Student: What is the starting design, and how does it sit?

Tutor: It is a 94-residue minibinder against a clostridial hydrocarbon binding protein containing a V4R domain.

Student: The target sequence is: MSNTNSIKLQRNWKNMILISHGFFHCWRQTVEETIGQQEAKKLVQRFWELVGQGTAEAYLKKNRDPDSVEDVVQAFARASEVMGETVRVEKDGEAVLLVHDACPWIDSYRDYGSPGQCQLGCDRWFGAAVEGISPRLRVETTACQAAGDQTCARRFTFIS

And the starting binder is: GRPSFAEIFDALEDALDEMLEEIKGNPDYSELRKFLEEFLEMIEHFKKHPLSSQFGAFLKRFLFFIAFANDDDFDDDFDDDDFDDFFDDFRSLQ

Structure prediction before any mutation:
Amino acid sequence: MSNTNSIKLQRNWKNMILISHGFFHCWRQTVEETIGQQEAKKLVQRFWELVGQGTAEAYLKKNRDPDSVEDVVQAFARASEVMGETVRVEKDGEAVLLVHDACPWIDSYRDYGSPGQCQLGCDRWFGAAVEGISPRLRVETTACQAAGDQTCARRFTFIS
Amino acid sequence: GRPSFAEIFDALEDALDEMLEEIKGNPDYSELRKFLEEFLEMIEHFKKHPLSSQFGAFLKRFLFFIAFANDDDFDDDFDDDDFDDFFDDFRSLQ
């Protein structure tokens, strides 16, 4: 493969990520202007639930181990990295932490004048994804940049 | 100001055209080329109808395309039926 082709394709992919944020926020703002903020928030939450459900379906179509909390969280970390997020996976006993050190969603929410709303969608995404993967899997948000923390962090556990 | 829907759609069309040019004539990317071309056609519909009931489905598919199209771990069951169903839904929106 030509090195030039790979570099241009990667740059265009990063541009596609930014464009997807523009689509989402332009849609969100237009819906807010049309049906009001409260109904728009319900649609935004439902949208992220559907994305989370689709993530769970994609995970399960691969020959994965949904009984391994680490396997699930590593898959989330890879999906996050592809979407331009800077993440770390850390063990905490039997729990696994997914830590976002940088997330373009917090930046785009601020740029489009709705700081603080990203947590509503993000929490619905993670909740729907873990529910779709395993009834024994739990997720808890332990830090949120939109709430003033330095990172976003989620703690994943398996109930017996 | 914030960009309009038209400005965002124009930026997307430019990015897709650049990707199509980069993979031009490469048979290893024939399925990606077909998808990008169909995606451009869909964009013309949404430039006129950004609040259609199917826009959320489009945005979900767009996010998944970005996340999984270049990932070797992604299920190669991403098939034309899912994409074709999405386009058929556009026809029924109006």

Tutor: The binder's first and third helices lie against a largely helical, hydrophobic surface that includes target W13, M16, I19, F23 and F47. All structures and binding verdicts here come from computation, not experimental measurement.

Student: What does the first trial, A15S+L59K, do?

Tutor: Binder A15 grazes target N12 and I19, while L59 packs against target F23, F24 and F47. The pair is inferior by the score, and no reliable pose emerges. Burying lysine's charge among aromatic rings is a plausible cause, though the serine may contribute.

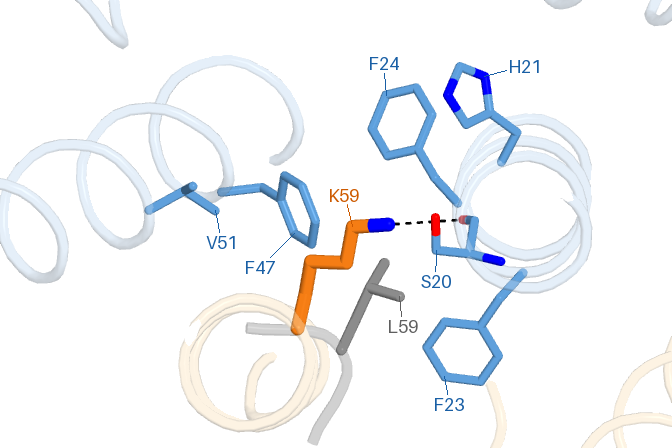
L59K near target F23, F24 and F47, with the old side chain gray, the new one orange and target residues blue. Dashes in these pictures mark polar contacts in a single prediction; the text follows the consensus of the predictions, so the two can differ.

Student: And L12A+I23V?

Tutor: Binder L12 rests on target I19 and F23; I23 has no consistent partner. The modelled interface improves greatly, making this the best design so far. A12 keeps leucine's partners, and V23 reaches target L9. Smaller side chains may let the helix settle better, but neither mutation can be credited alone.

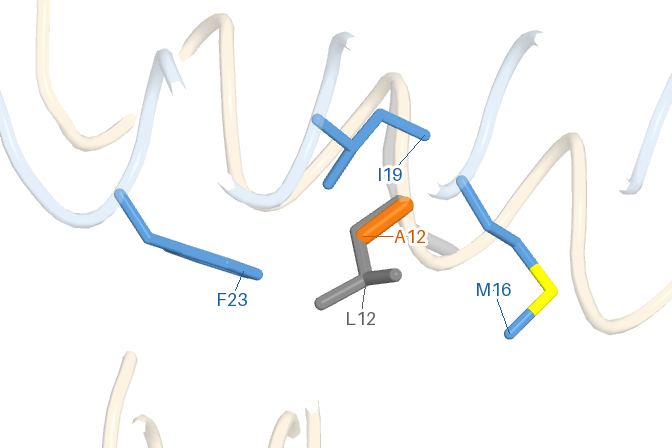
L12A beside target M16, I19 and F23.

Student: Building on that, what about A12K+F90M?

Tutor: Binder A12 touches target I19 and F23, and F90 touches target L43. The calculation strongly disfavors the pair. Both replacements keep those partners, but binder P3 loses target Y112. Lysine may be too long and charged for this hydrophobic spot.

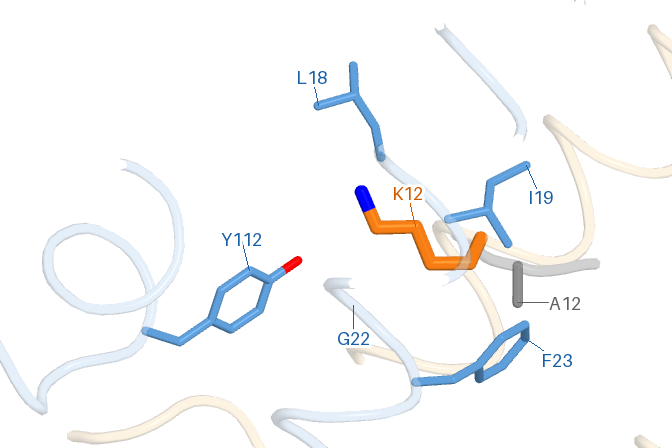
A12K near target I19, G22 and F23, with the old binder overlaid on the new pose.

Student: How does L51V fare?

Tutor: Binder L51, in a loop, leans on target T30. The score is essentially unchanged. Valine holds the same contact, so a shorter hydrophobic side chain seems sufficient.

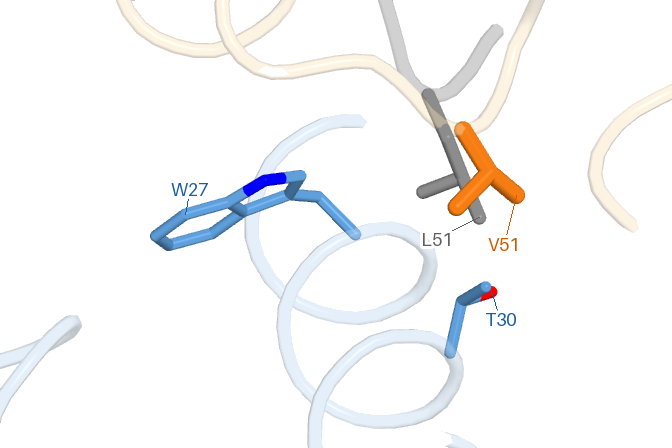
L51V beside target W27 and T30.

Student: What about F90Y+L93G?

Tutor: Both binder residues touch target L43, and L93 also meets target I35. The pair is computed to be neutral. Y90 covers both partners while G93 has no lasting contact, so the tail may be tolerant, or a gain may offset a loss.

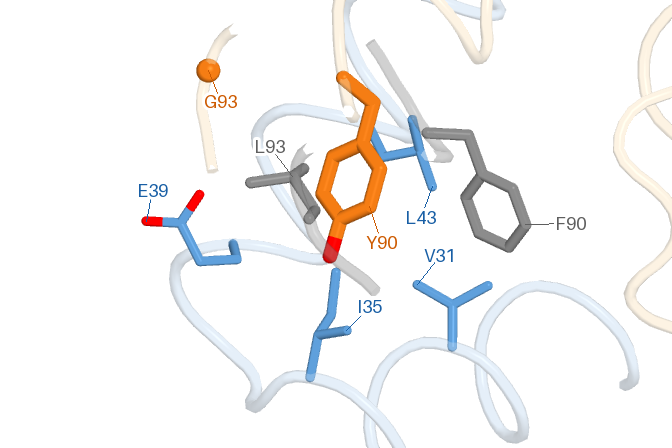
F90Y+L93G near target I35 and L43.

Student: And F64L+F74E?

Tutor: Binder F64 lies on target V51 and G54; F74 nestles among target T55, A58, Y59, A75 and F76. This is probably inferior by the score. L64 keeps only G54, and E74 has no stable contact. A carboxylate would be a poor substitute for a ring in that mostly nonpolar pocket, although both mutations shed packing.

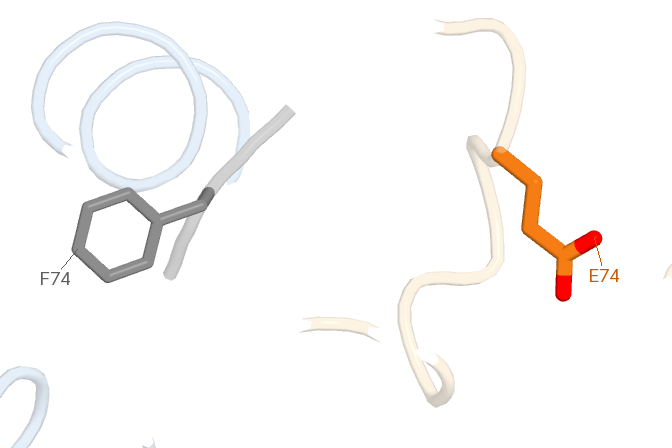
F74E, with the old binder overlaid on the new pose and no target residue near enough to draw.

Student: What happens with A12I+A67H?

Tutor: Binder A12 sits against target I19 and F23, and A67 against target M83. A much weaker binder is expected, and the model finds no dependable pose. Either larger side chain could crowd a place where alanine fits.

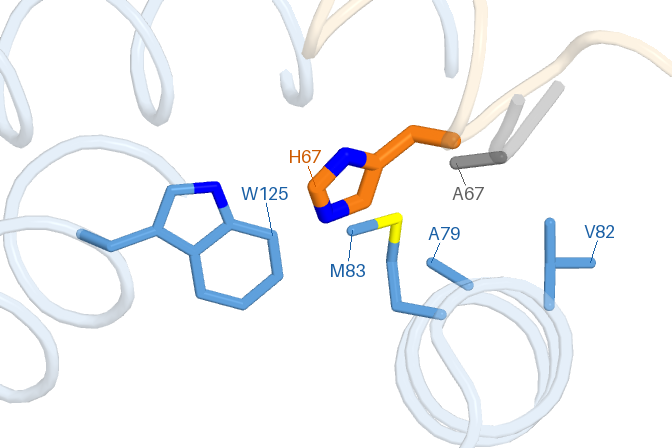
A67H near target A79, V82 and M83.

Student: And D89L?

Tutor: Binder D89 forms a salt bridge with target R46. The calculation has no real preference. L89 only brushes target L43, while binder F86 gains target L43 and R46. The bridge seems dispensable, or the new packing compensates.

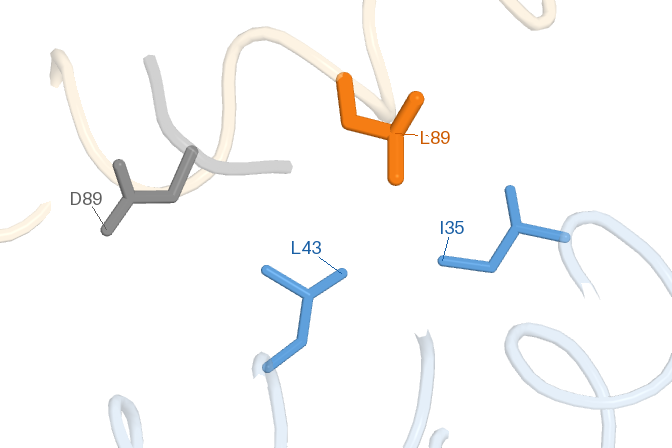
D89L near target I35 and L43, with the old binder overlaid on the new pose.

Student: What does F58Y do?

Tutor: Binder F58 packs against target F23. The modelled interface deteriorates sharply. Y58 makes no persistent target contact, and binder V23 loses target L9. The only addition is a hydroxyl, which may lack room or a hydrogen-bonding partner.

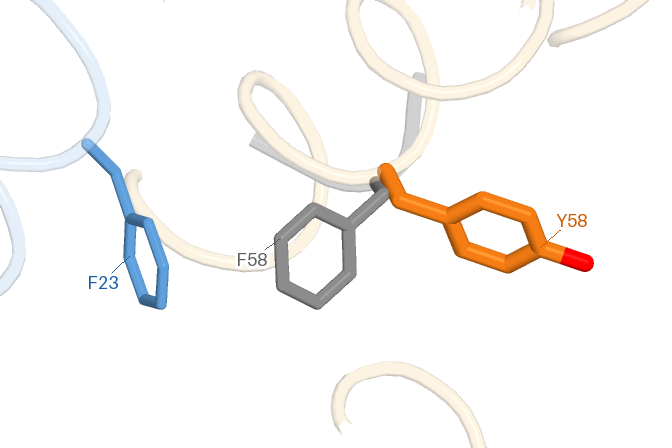
F58Y beside target F23.

Student: And F65H?

Tutor: Binder F65 rests on target W13 and M16. This mutation is computed to be highly unfavorable. Histidine holds neither contact, and binder M19 also loses target M16. A smaller, more polar ring apparently cannot sustain this hydrophobic cluster.

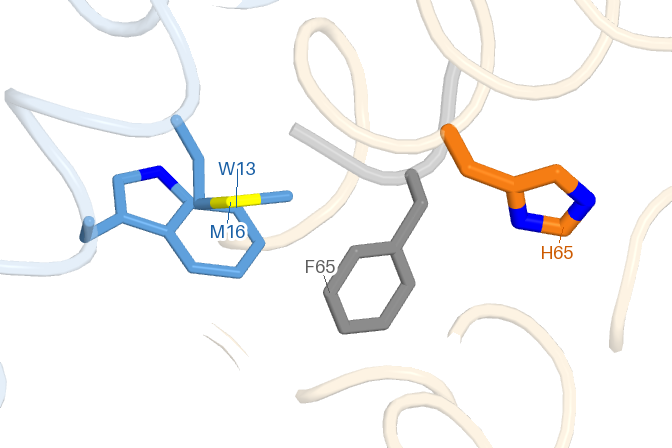
F65H beside target W13 and M16.

Student: How about V23F?

Tutor: Binder V23 touches target L9. The variant is far inferior by the score. Phenylalanine barely reaches L9, binder M19 loses it, and binder E18 loses its hydrogen bond to target N12. The bulky ring may displace this end of the helix.

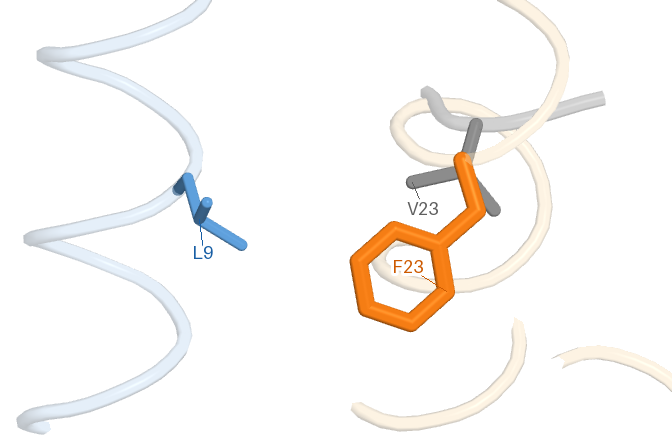
V23F beside target L9.

Student: What about F5Q+A11M?

Tutor: Binder F5 lies on target C26 and W27, and A11 on target I19. A weaker binder is expected. M11 retains I19, but Q5 keeps only C26. Lost aromatic packing against W27 is a likely cost, though methionine's share is unknown.

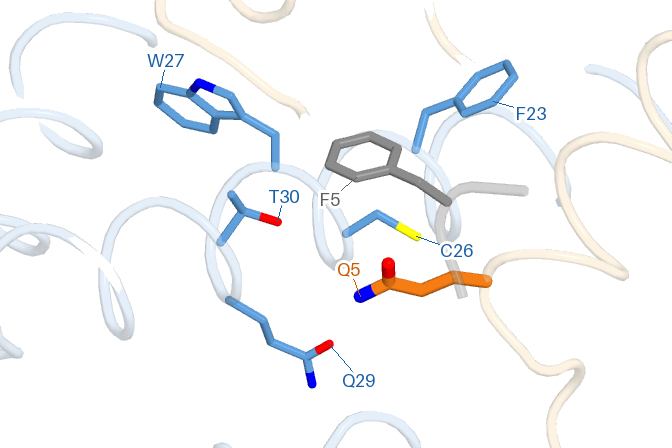
F5Q near target C26 and W27.

Student: And P3K?

Tutor: Binder P3, in the opening loop, packs against target Y112. The calculation favors this mutation, and it joins the best design so far. K3 hydrogen-bonds to Y112 through the backbone, and binder R2 gains a hydrogen bond to target Q29. Replacing proline frees a backbone NH and loosens the loop, which may matter more than lysine's charge.

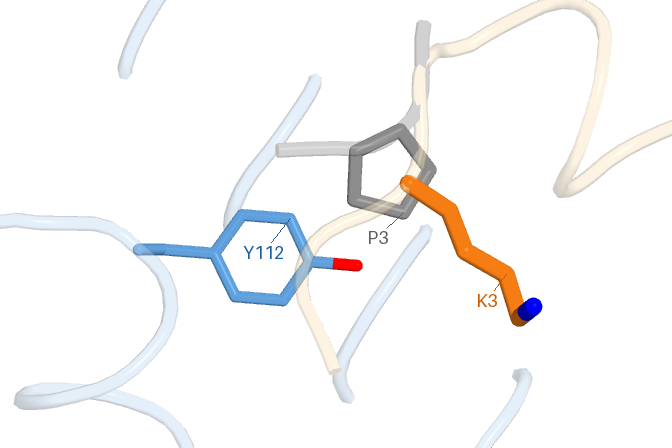
P3K beside target Y112.

Student: From there, what does A12G+F62Y do?

Tutor: Binder A12 now touches target F23, while F62 spans target M16, I19, S20 and F23. The modelled interface deteriorates greatly. Y62 keeps its partners and hydrogen-bonds to the backbone of target M16, but G12 hardly contacts the target, and binder R2 and K3 lose their hydrogen bonds. Glycine may destabilize the helix, or the hydroxyl may shift the fit.

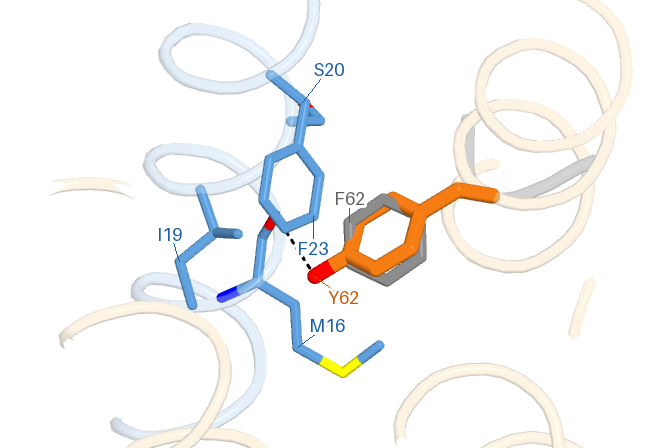
F62Y among target M16, I19, S20 and F23.

Student: And R2P+F64N?

Tutor: Binder R2 hydrogen-bonds to target Q29 and touches target Y112; F64 covers target V51 and G54. The pair is computed to be unfavorable. P2 retains only Y112, and N64 just skims V51. The lost hydrogen bond and the reduced hydrophobic cover could each matter.

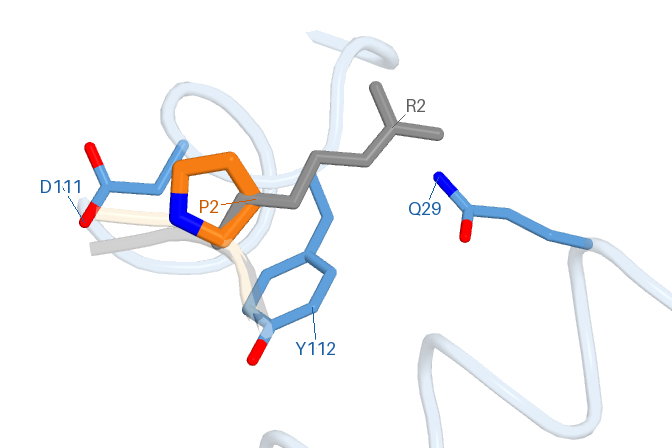
R2P near target Q29, D111 and Y112.

Student: What about A15L+L59F?

Tutor: Binder A15 lightly touches target N12 and I19, and L59 sits among target F23, F24 and F47. A far weaker binder is expected. Yet L15 packs against target N12, N15, M16 and I19, and F59 adds target S20. Meanwhile binder K3 loses its bond to target Y112, and L16 loses target M16. The extra bulk may push neighboring contacts apart.

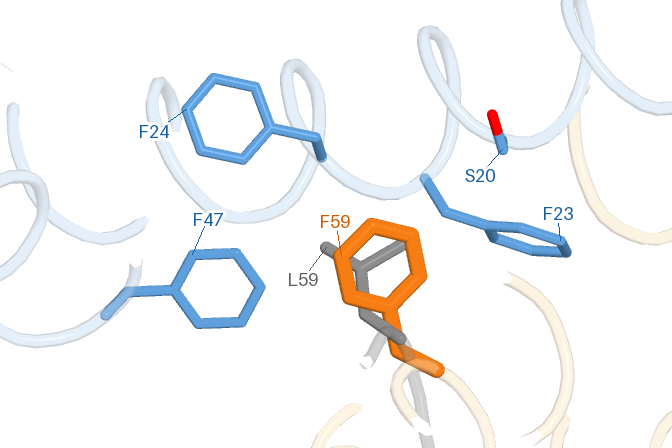
L59F among target S20, F23, F24 and F47.

Student: And I8L+I66L?

Tutor: Binder I8 touches target G22 and F23. I66 packs against target W13, M16, I17 and M83, with a backbone hydrogen bond to W13. The modelled interface holds level. Both leucines preserve these contacts, and L8 adds target I19, suggesting that similar size and hydrophobicity suffice.

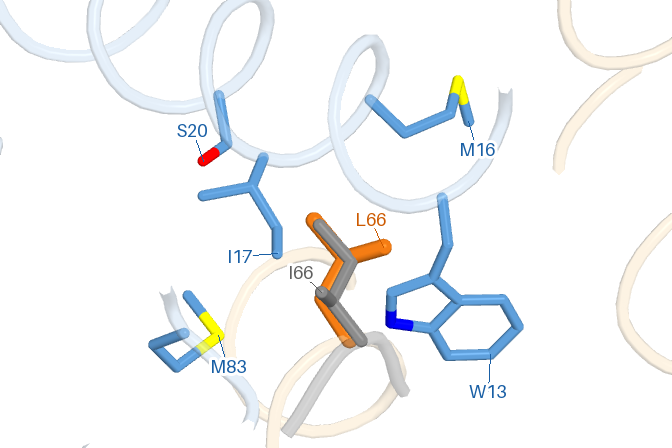
I66L among target W13, M16, I17 and M83.

Student: Which design is best overall?

Tutor: The one carrying L12A+I23V+P3K, which has a confidently modelled interface and is expected to be a much stronger binder than the start.

Its sequence is: GRKSFAEIFDAAEDALDEMLEEVKGNPDYSELRKFLEEFLEMIEHFKKHPLSSQFGAFLKRFLFFIAFANDDDFDDDFDDDDFDDFFDDFRSLQ

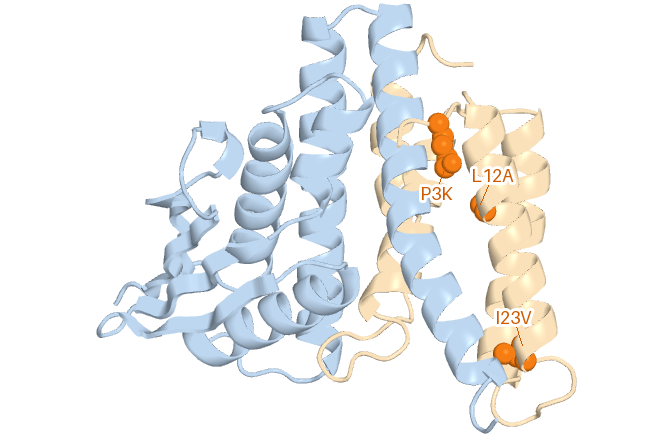
The final complex, with the target pale blue, the binder pale orange and the side chains changed from the start as orange spheres.

Student: So what does this target want from a binder?

Tutor: The predictions favor closely fitted hydrophobic side chains around target F23, W13 and M16. The clearest cases are phenylalanine at binder 58 and 65, and valine over phenylalanine at 23. At binder 3, they favor lysine over proline, apparently for backbone hydrogen bonding.

Paired mutations give less certain support for alanine at binder 12, 15 and 67, leucine at 59, arginine at 2, and phenylalanine at 5, 62, 64 and 74. Binder 8, 51 and 66 accept the similar aliphatic residues tried, and the tail tolerates some changes at 89, 90 and 93.

The calculations argue against putting charges or polar groups into the hydrophobic patches, or enlarging side chains that already fit. Additional contacts alone do not make a better predicted interface.